# Substitutions in a minibinder against a clostridial cyclophilin-like protein

The target is a cyclophilin-like domain-containing protein from Clostridia.

Target sequence: MQGIMINVGGQSFQAILYDNETAKTLKERLPLTLLMEELNGNEKFYYLEDGLPTDSEHVGNIQTGDIMLFGSDCLVLFFDDFNTSYSYTRIGHIEDSQGFADALADGTVEVTFRAGE

Starting binder: NEFARAARKELEESAEEFKEHLDPEVVSDEEVDEAVEKMIEVVERMAKKYGGASDEELVEKIVEEARKELKGFNSDVLRGLRRLLRKVEQRER

Predicted structure:
Amino acid sequence: MQGIMINVGGQSFQAILYDNETAKTLKERLPLTLLMEELNGNEKFYYLEDGLPTDSEHVGNIQTGDIMLFGSDCLVLFFDDFNTSYSYTRIGHIEDSQGFADALADGTVEVTFRAGE
Amino acid sequence: NEFARAARKELEESAEEFKEHLDPEVVSDEEVDEAVEKMIEVVERMAKKYGGASDEELVEKIVEEARKELKGFNSDVLRGLRRLLRKVEQRER
């Protein structure tokens, strides 16, 4: 089982990566510390300098803790549940998202992604 | 204003990508085009009004004004437009 750790707000969250080229490529670039920006009260995002492989699909529903790629280079962490009409490439999800939204706080936040299980 | 020029360019170039990523049964091409045009107008107006502000401050003013003027547009269209503004800000830092 492939996993990573997401550190933010002094807390650590374990995430499961899906078995796809996008997630594999992201994992090979870890560790990453990104200054992620907030949008709409339900996502943090960052435009990576180098894109990732894409396999976009209309996901329909977003859940807190979902990790996705918008386009080829926009890494997104979602921290609310809602329906969407956008397509995304799925990367992974946080296993236990309790407290994740609070740890992200308001606004721009530093998020560290590192390998781990 | 250099930010406004970059933002306008990015907004104009991204309309087709929005249409490709959005479900056409939920958001029409016409709604995307109208929202892009309105956001460009907001960008240009706020850049003129706040010409001395940093790009970060300017983006905050644009987002605040866009909430009012683009109220009623599909929320995913607005999300995409806001992401683009932050992309331009990130690149201009």

All structures and binding outcomes here are predicted, not measured.

## Step 1: L22T

L22T, in the binder loop after helix 1, is predicted to be deleterious. The leucine rests against S85 and Y86 in a target loop, whereas the threonine variant cannot be placed reliably on the target. A shorter, more polar side chain probably covers this patch less well. The starting design remains the running best.

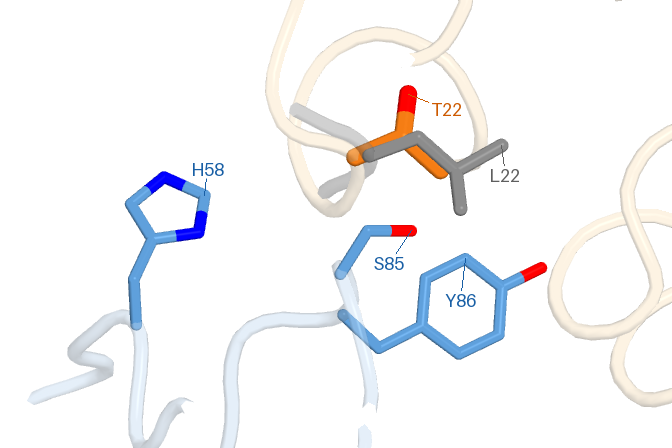
L22T near target H58, S85 and Y86, with the old side chain in gray, the new one in orange and target residues in blue. Each close-up shows one of several predicted models, with close polar atoms joined by dashes; the text counts only contacts that most of the models share.

## Step 2: V77S

Computed binding goes down with V77S in binder helix 4. The valine only grazes target Y86, yet serine leaves the complex without a dependable model. So slight a contact hardly explains the result. Valine may instead provide hydrophobic support within the binder, and it stays.

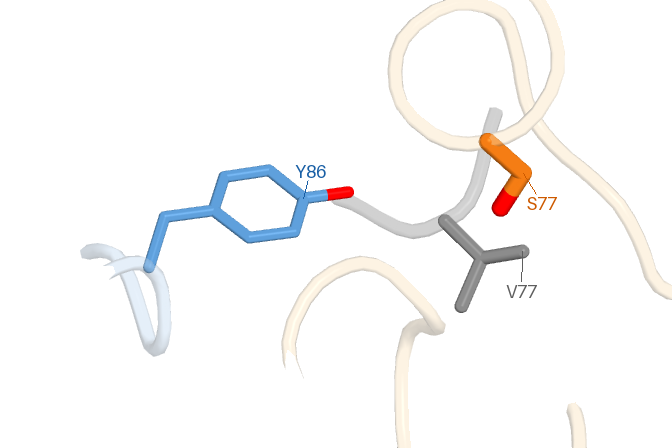
Close-up of V77S beside target Y86.

## Step 3: D76I

D76I, also in helix 4, is predicted to impair binding. The aspartate lies against target T84 and Y86 and hydrogen-bonds to T84 and S85, including the S85 backbone, while its own backbone bonds to Y86. The isoleucine variant has no convincing binding mode, plausibly because a hydrocarbon side chain cannot accept hydrogen bonds. D76 is retained.

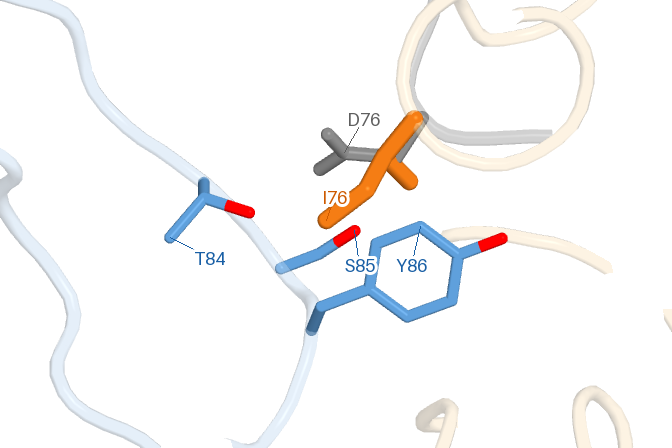
D76I overlaid on the earlier design's pose, with target T84, S85 and Y86.

## Step 4: D76E

With D76E, predicted affinity is lower than for the running best. Glutamate keeps the charge, but again no trustworthy complex emerges. Taken with step 3, this suggests that the hydrogen bonds to target T84 and S85 need a polar group at aspartate's shorter reach. The starting design stands.

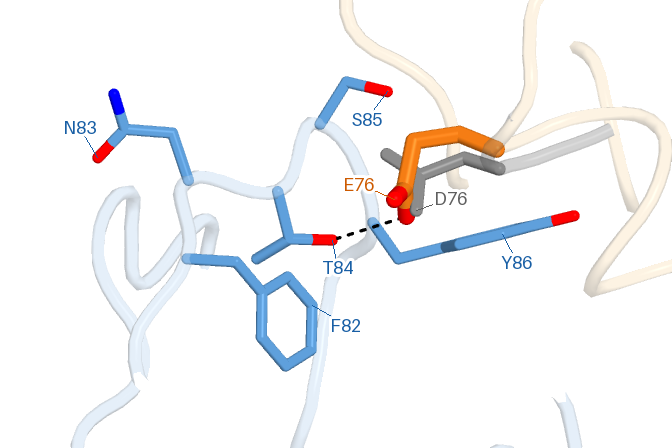
D76E alongside target F82, N83, T84, S85 and Y86.

## Step 5: R86Y

R86Y in binder helix 4 is predicted to be beneficial. The arginine sits on target strand residues E37 and F45, forming a salt bridge with E37. Tyrosine gives up the bridge but still touches both, and its ring may suit the surface around F45 better. Elsewhere, binder F18 gains contact with the target's own Y86, and binder R83 loses contact with target L39. This variant becomes the running best.

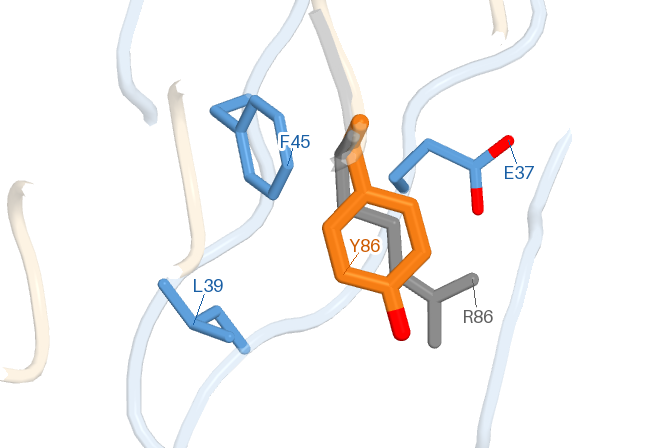
Binder substitution R86Y with target E37, L39 and F45.

## Step 6: H21L

Computed binding goes up with H21L in helix 1. Both residues press against target F70 and Y86 and make a backbone-to-backbone hydrogen bond with S87. The histidine side chain's bond to S87 gives way to one from the leucine backbone, and binder D23 now touches target H58. The likely explanation is that the aromatic patch prefers a nonpolar neighbor. H21L is carried forward.

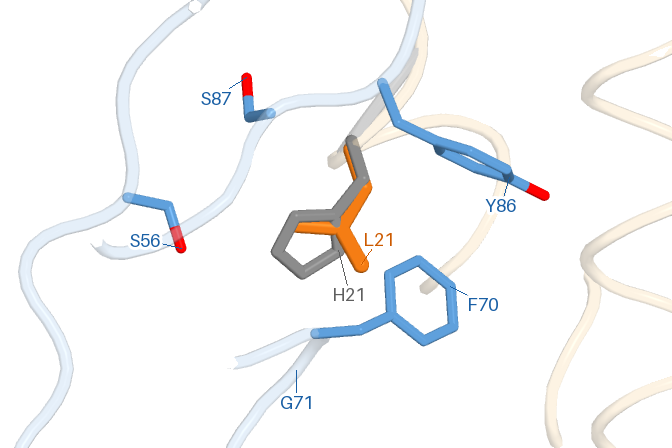
H21L among target S56, F70, G71, Y86 and S87.

## Step 7: E92L

E92L, at the end of helix 4, is predicted to be advantageous. Neither residue makes lasting contact with the target, so the interface offers no direct explanation. Leucine might stabilize the helix, or losing a negative charge might help near an acidic target surface. The substitution joins the running best.

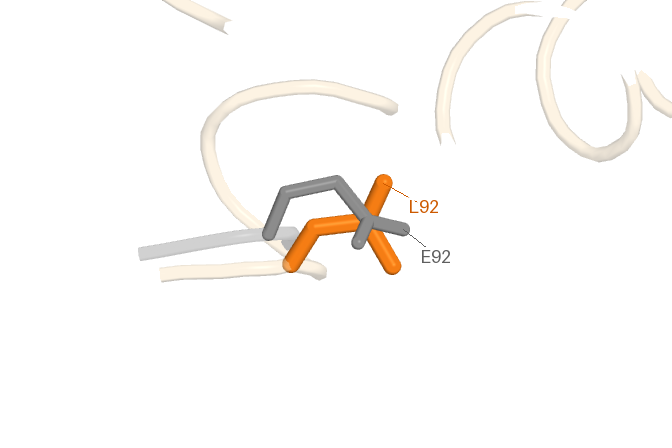
E92L, with no target residue close enough to be drawn.

## Step 8: L22V

The loop substitution L22V is predicted to be damaging. Leucine reaches both target S85 and Y86, but valine touches only Y86, and binder F18 loses its contact with that tyrosine too. Thinner coverage of the target loop may account for the result. The running best keeps L22.

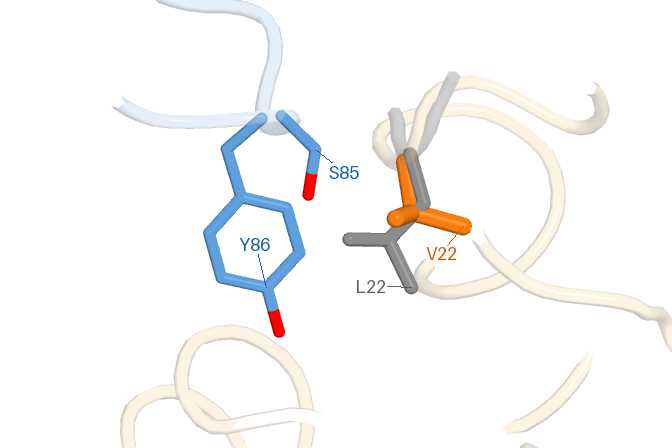
L22V next to target S85 and Y86.

## Step 9: F18L

Predicted affinity is higher with F18L in helix 1. Leucine meets target F70 and Y86 just as phenylalanine does, and the contact changes lie in helix 4. There the backbone of binder G80 gains a hydrogen bond to target Y86, and binder R83 settles against target Y88. The smaller side chain perhaps lets that helix seat more closely. F18L is kept.

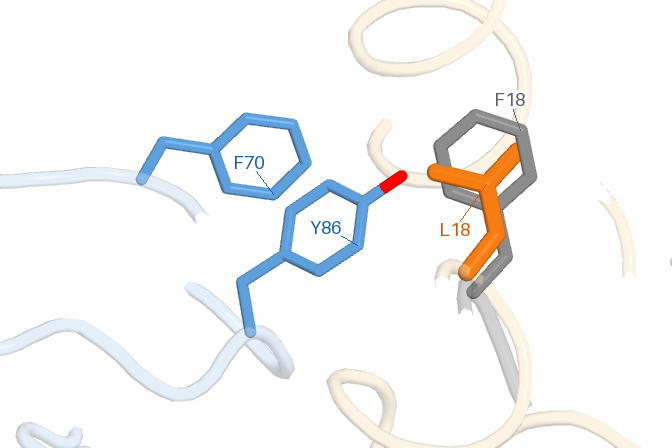
F18L facing target F70 and Y86.

## Step 10: L21F and R82K

Together, L21F in helix 1 and R82K in helix 4 are predicted to impair binding. Phenylalanine keeps the leucine's contacts with target F70, Y86 and S87 and extends to S56 and G71. Lysine, like arginine, touches target L39 and hydrogen-bonds to N40.

Binder E60 also comes near target E37, pairing like charges. Repulsion or crowding by the larger ring could contribute, but neither substitution can be blamed individually. Both are dropped.

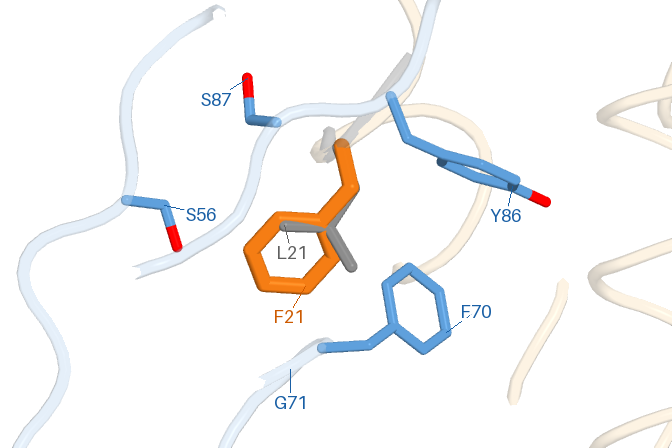
L21F with target S56, F70, G71, Y86 and S87.

## Step 11: R82F and E89K

R82F and E89K, both in helix 4, are jointly predicted to improve binding. Phenylalanine loses the arginine's hydrogen bond to target N40 but stays on L39, a natural hydrophobic partner. At binder position 89, a glutamate uncomfortably close to target E37 becomes a lysine that forms a salt bridge with it, while binder R93 loses its own bridge to E37. Binder R67 and Q90 gain hydrogen bonds to target N40 and Y46, respectively.

Either the nonpolar packing or the charge reversal could be responsible, since neither is tested alone. Both substitutions enter the running best.

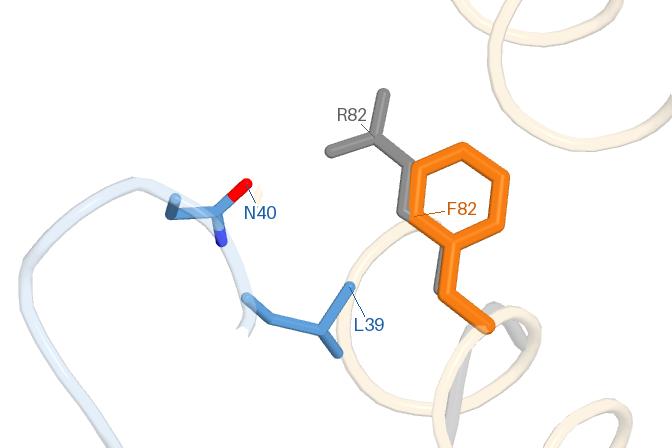
R82F beside target L39 and N40.

## Step 12: L22V

On the updated running best, L22V is predicted to be neutral. Valine now preserves the leucine's contacts with both target S85 and Y86, although binder L18 loses touch with that tyrosine. Holding on to S85 may explain the difference from step 8, suggesting that the cost of a shorter side chain depends on its surroundings. L22 stays.

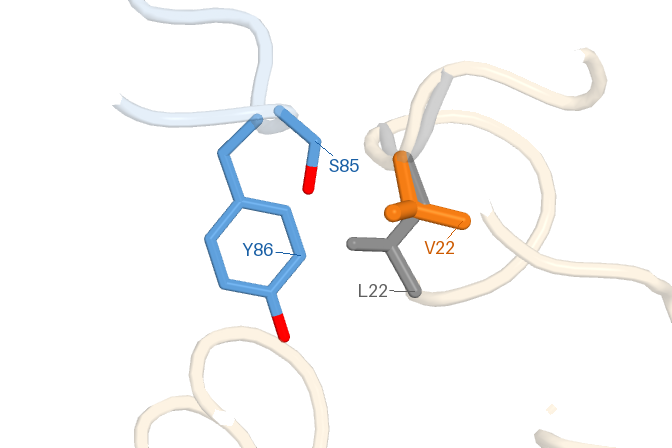
Close-up of L22V against target S85 and Y86.

## Step 13: R83F

R83F in helix 4 is predicted to be deleterious. The arginine lies among target F45, Y47, F70 and Y88, with a salt bridge to E43 and a hydrogen bond to Y88. Phenylalanine touches target L39, E43, F45, F70 and C74 but makes neither polar interaction.

Binder R79 also trades its contacts with target N40 and N42 for L39 and T84, and binder L18 loses target F70. Despite its aromatic lining, this site seems to need a charged partner for E43. R83 is retained.

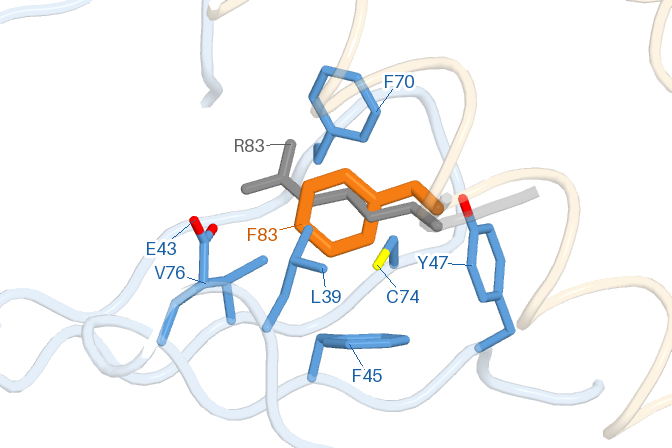
R83F among target L39, E43, F45, Y47, F70, C74 and V76.

## Step 14: R67K

R67K in helix 3 is predicted to be tolerated. Arginine hydrogen-bonds to target N40, while lysine finds no persistent partner on the target, so that bond appears to contribute little. The running best is unchanged.

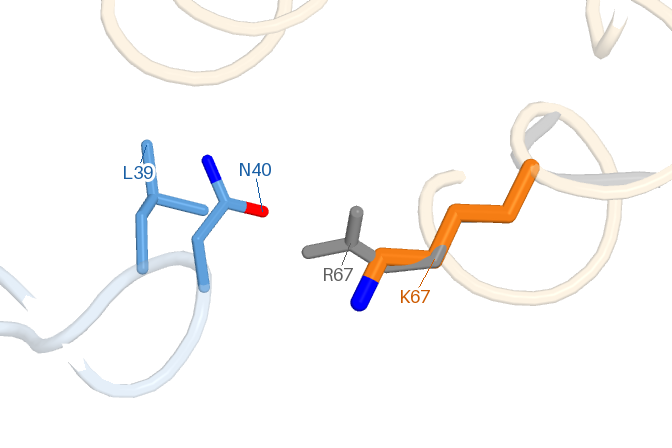
R67K near target L39 and N40.

## Step 15: R91K

Computed binding stays about level with R91K in helix 4. The arginine bonds to the backbone of target Y47 and L48 and forms a salt bridge with D73. Lysine maintains none of this, and binder Q90 loses its hydrogen bond to target Y46. The contacts do not explain the lack of a penalty, though water may readily replace such peripheral bonds. R91 remains.

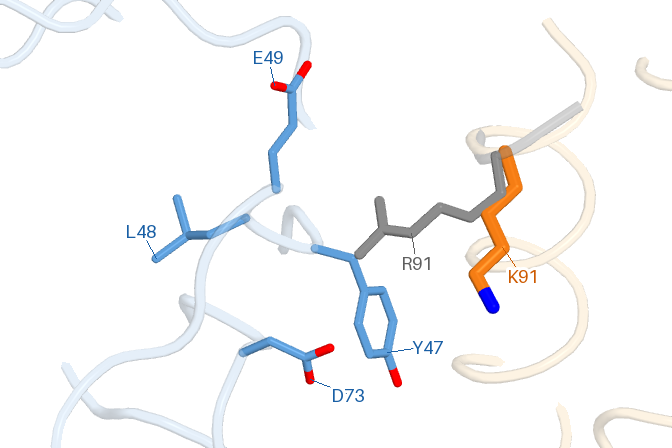
R91K with target Y47, L48, E49 and D73.

## Step 16: L84V

L84V in helix 4 leaves predicted affinity essentially unchanged. Both side chains merely brush target Y47, so there is probably little at the interface to gain or lose. The substitution is not carried forward.

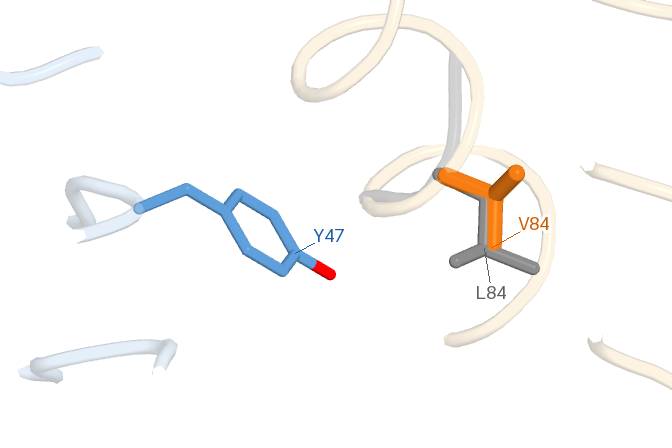
L84V beside target Y47.

## The best design and what the target wants

The overall best is the design from step 11, carrying F18L, H21L, R82F, R86Y, E89K and E92L. Its predicted binding is far better than that of the starting design, and its interface is modelled with confidence.

Final binder: NEFARAARKELEESAEELKELLDPEVVSDEEVDEAVEKMIEVVERMAKKYGGASDEELVEKIVEEARKELKGFNSDVLRGLFRLLYKVKQRLR

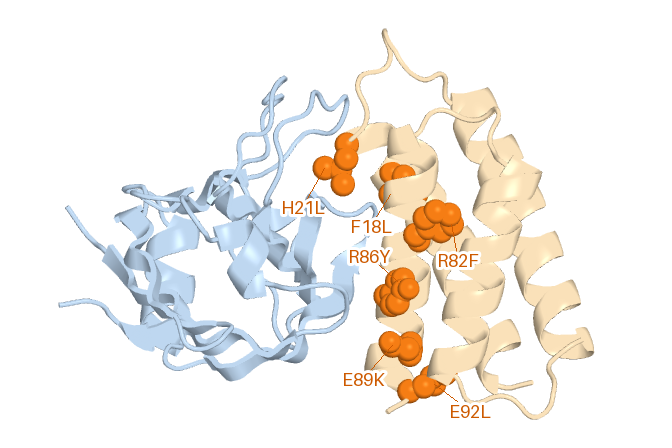
The whole final complex, with the target in pale blue, the binder in pale orange and side chains that differ from the start as orange spheres.

Around target F70, S85 and Y86, the predictions favor leucines at binder positions 18, 21 and 22. They also favor aspartate at binder position 76, hydrogen-bonded to target T84 and S85, with valine beside it at 77.

Along helix 4, they favor arginine at 83, which pairs with target E43 alongside the untested binder R79, and tyrosine at 86 over target E37 and F45. Phenylalanine at 82 on target L39 and lysine at 89 opposite target E37 are favored as a pair. Leucine at 92 is preferred without any lasting contact, while binder positions 67, 84 and 91 accept conservative substitutions.

The predictions argue against small polar residues at binder positions 22 and 77, a longer or nonpolar side chain at 76, phenylalanine at 83, and L21F combined with R82K. Valine at 22 is at best neutral for computed binding.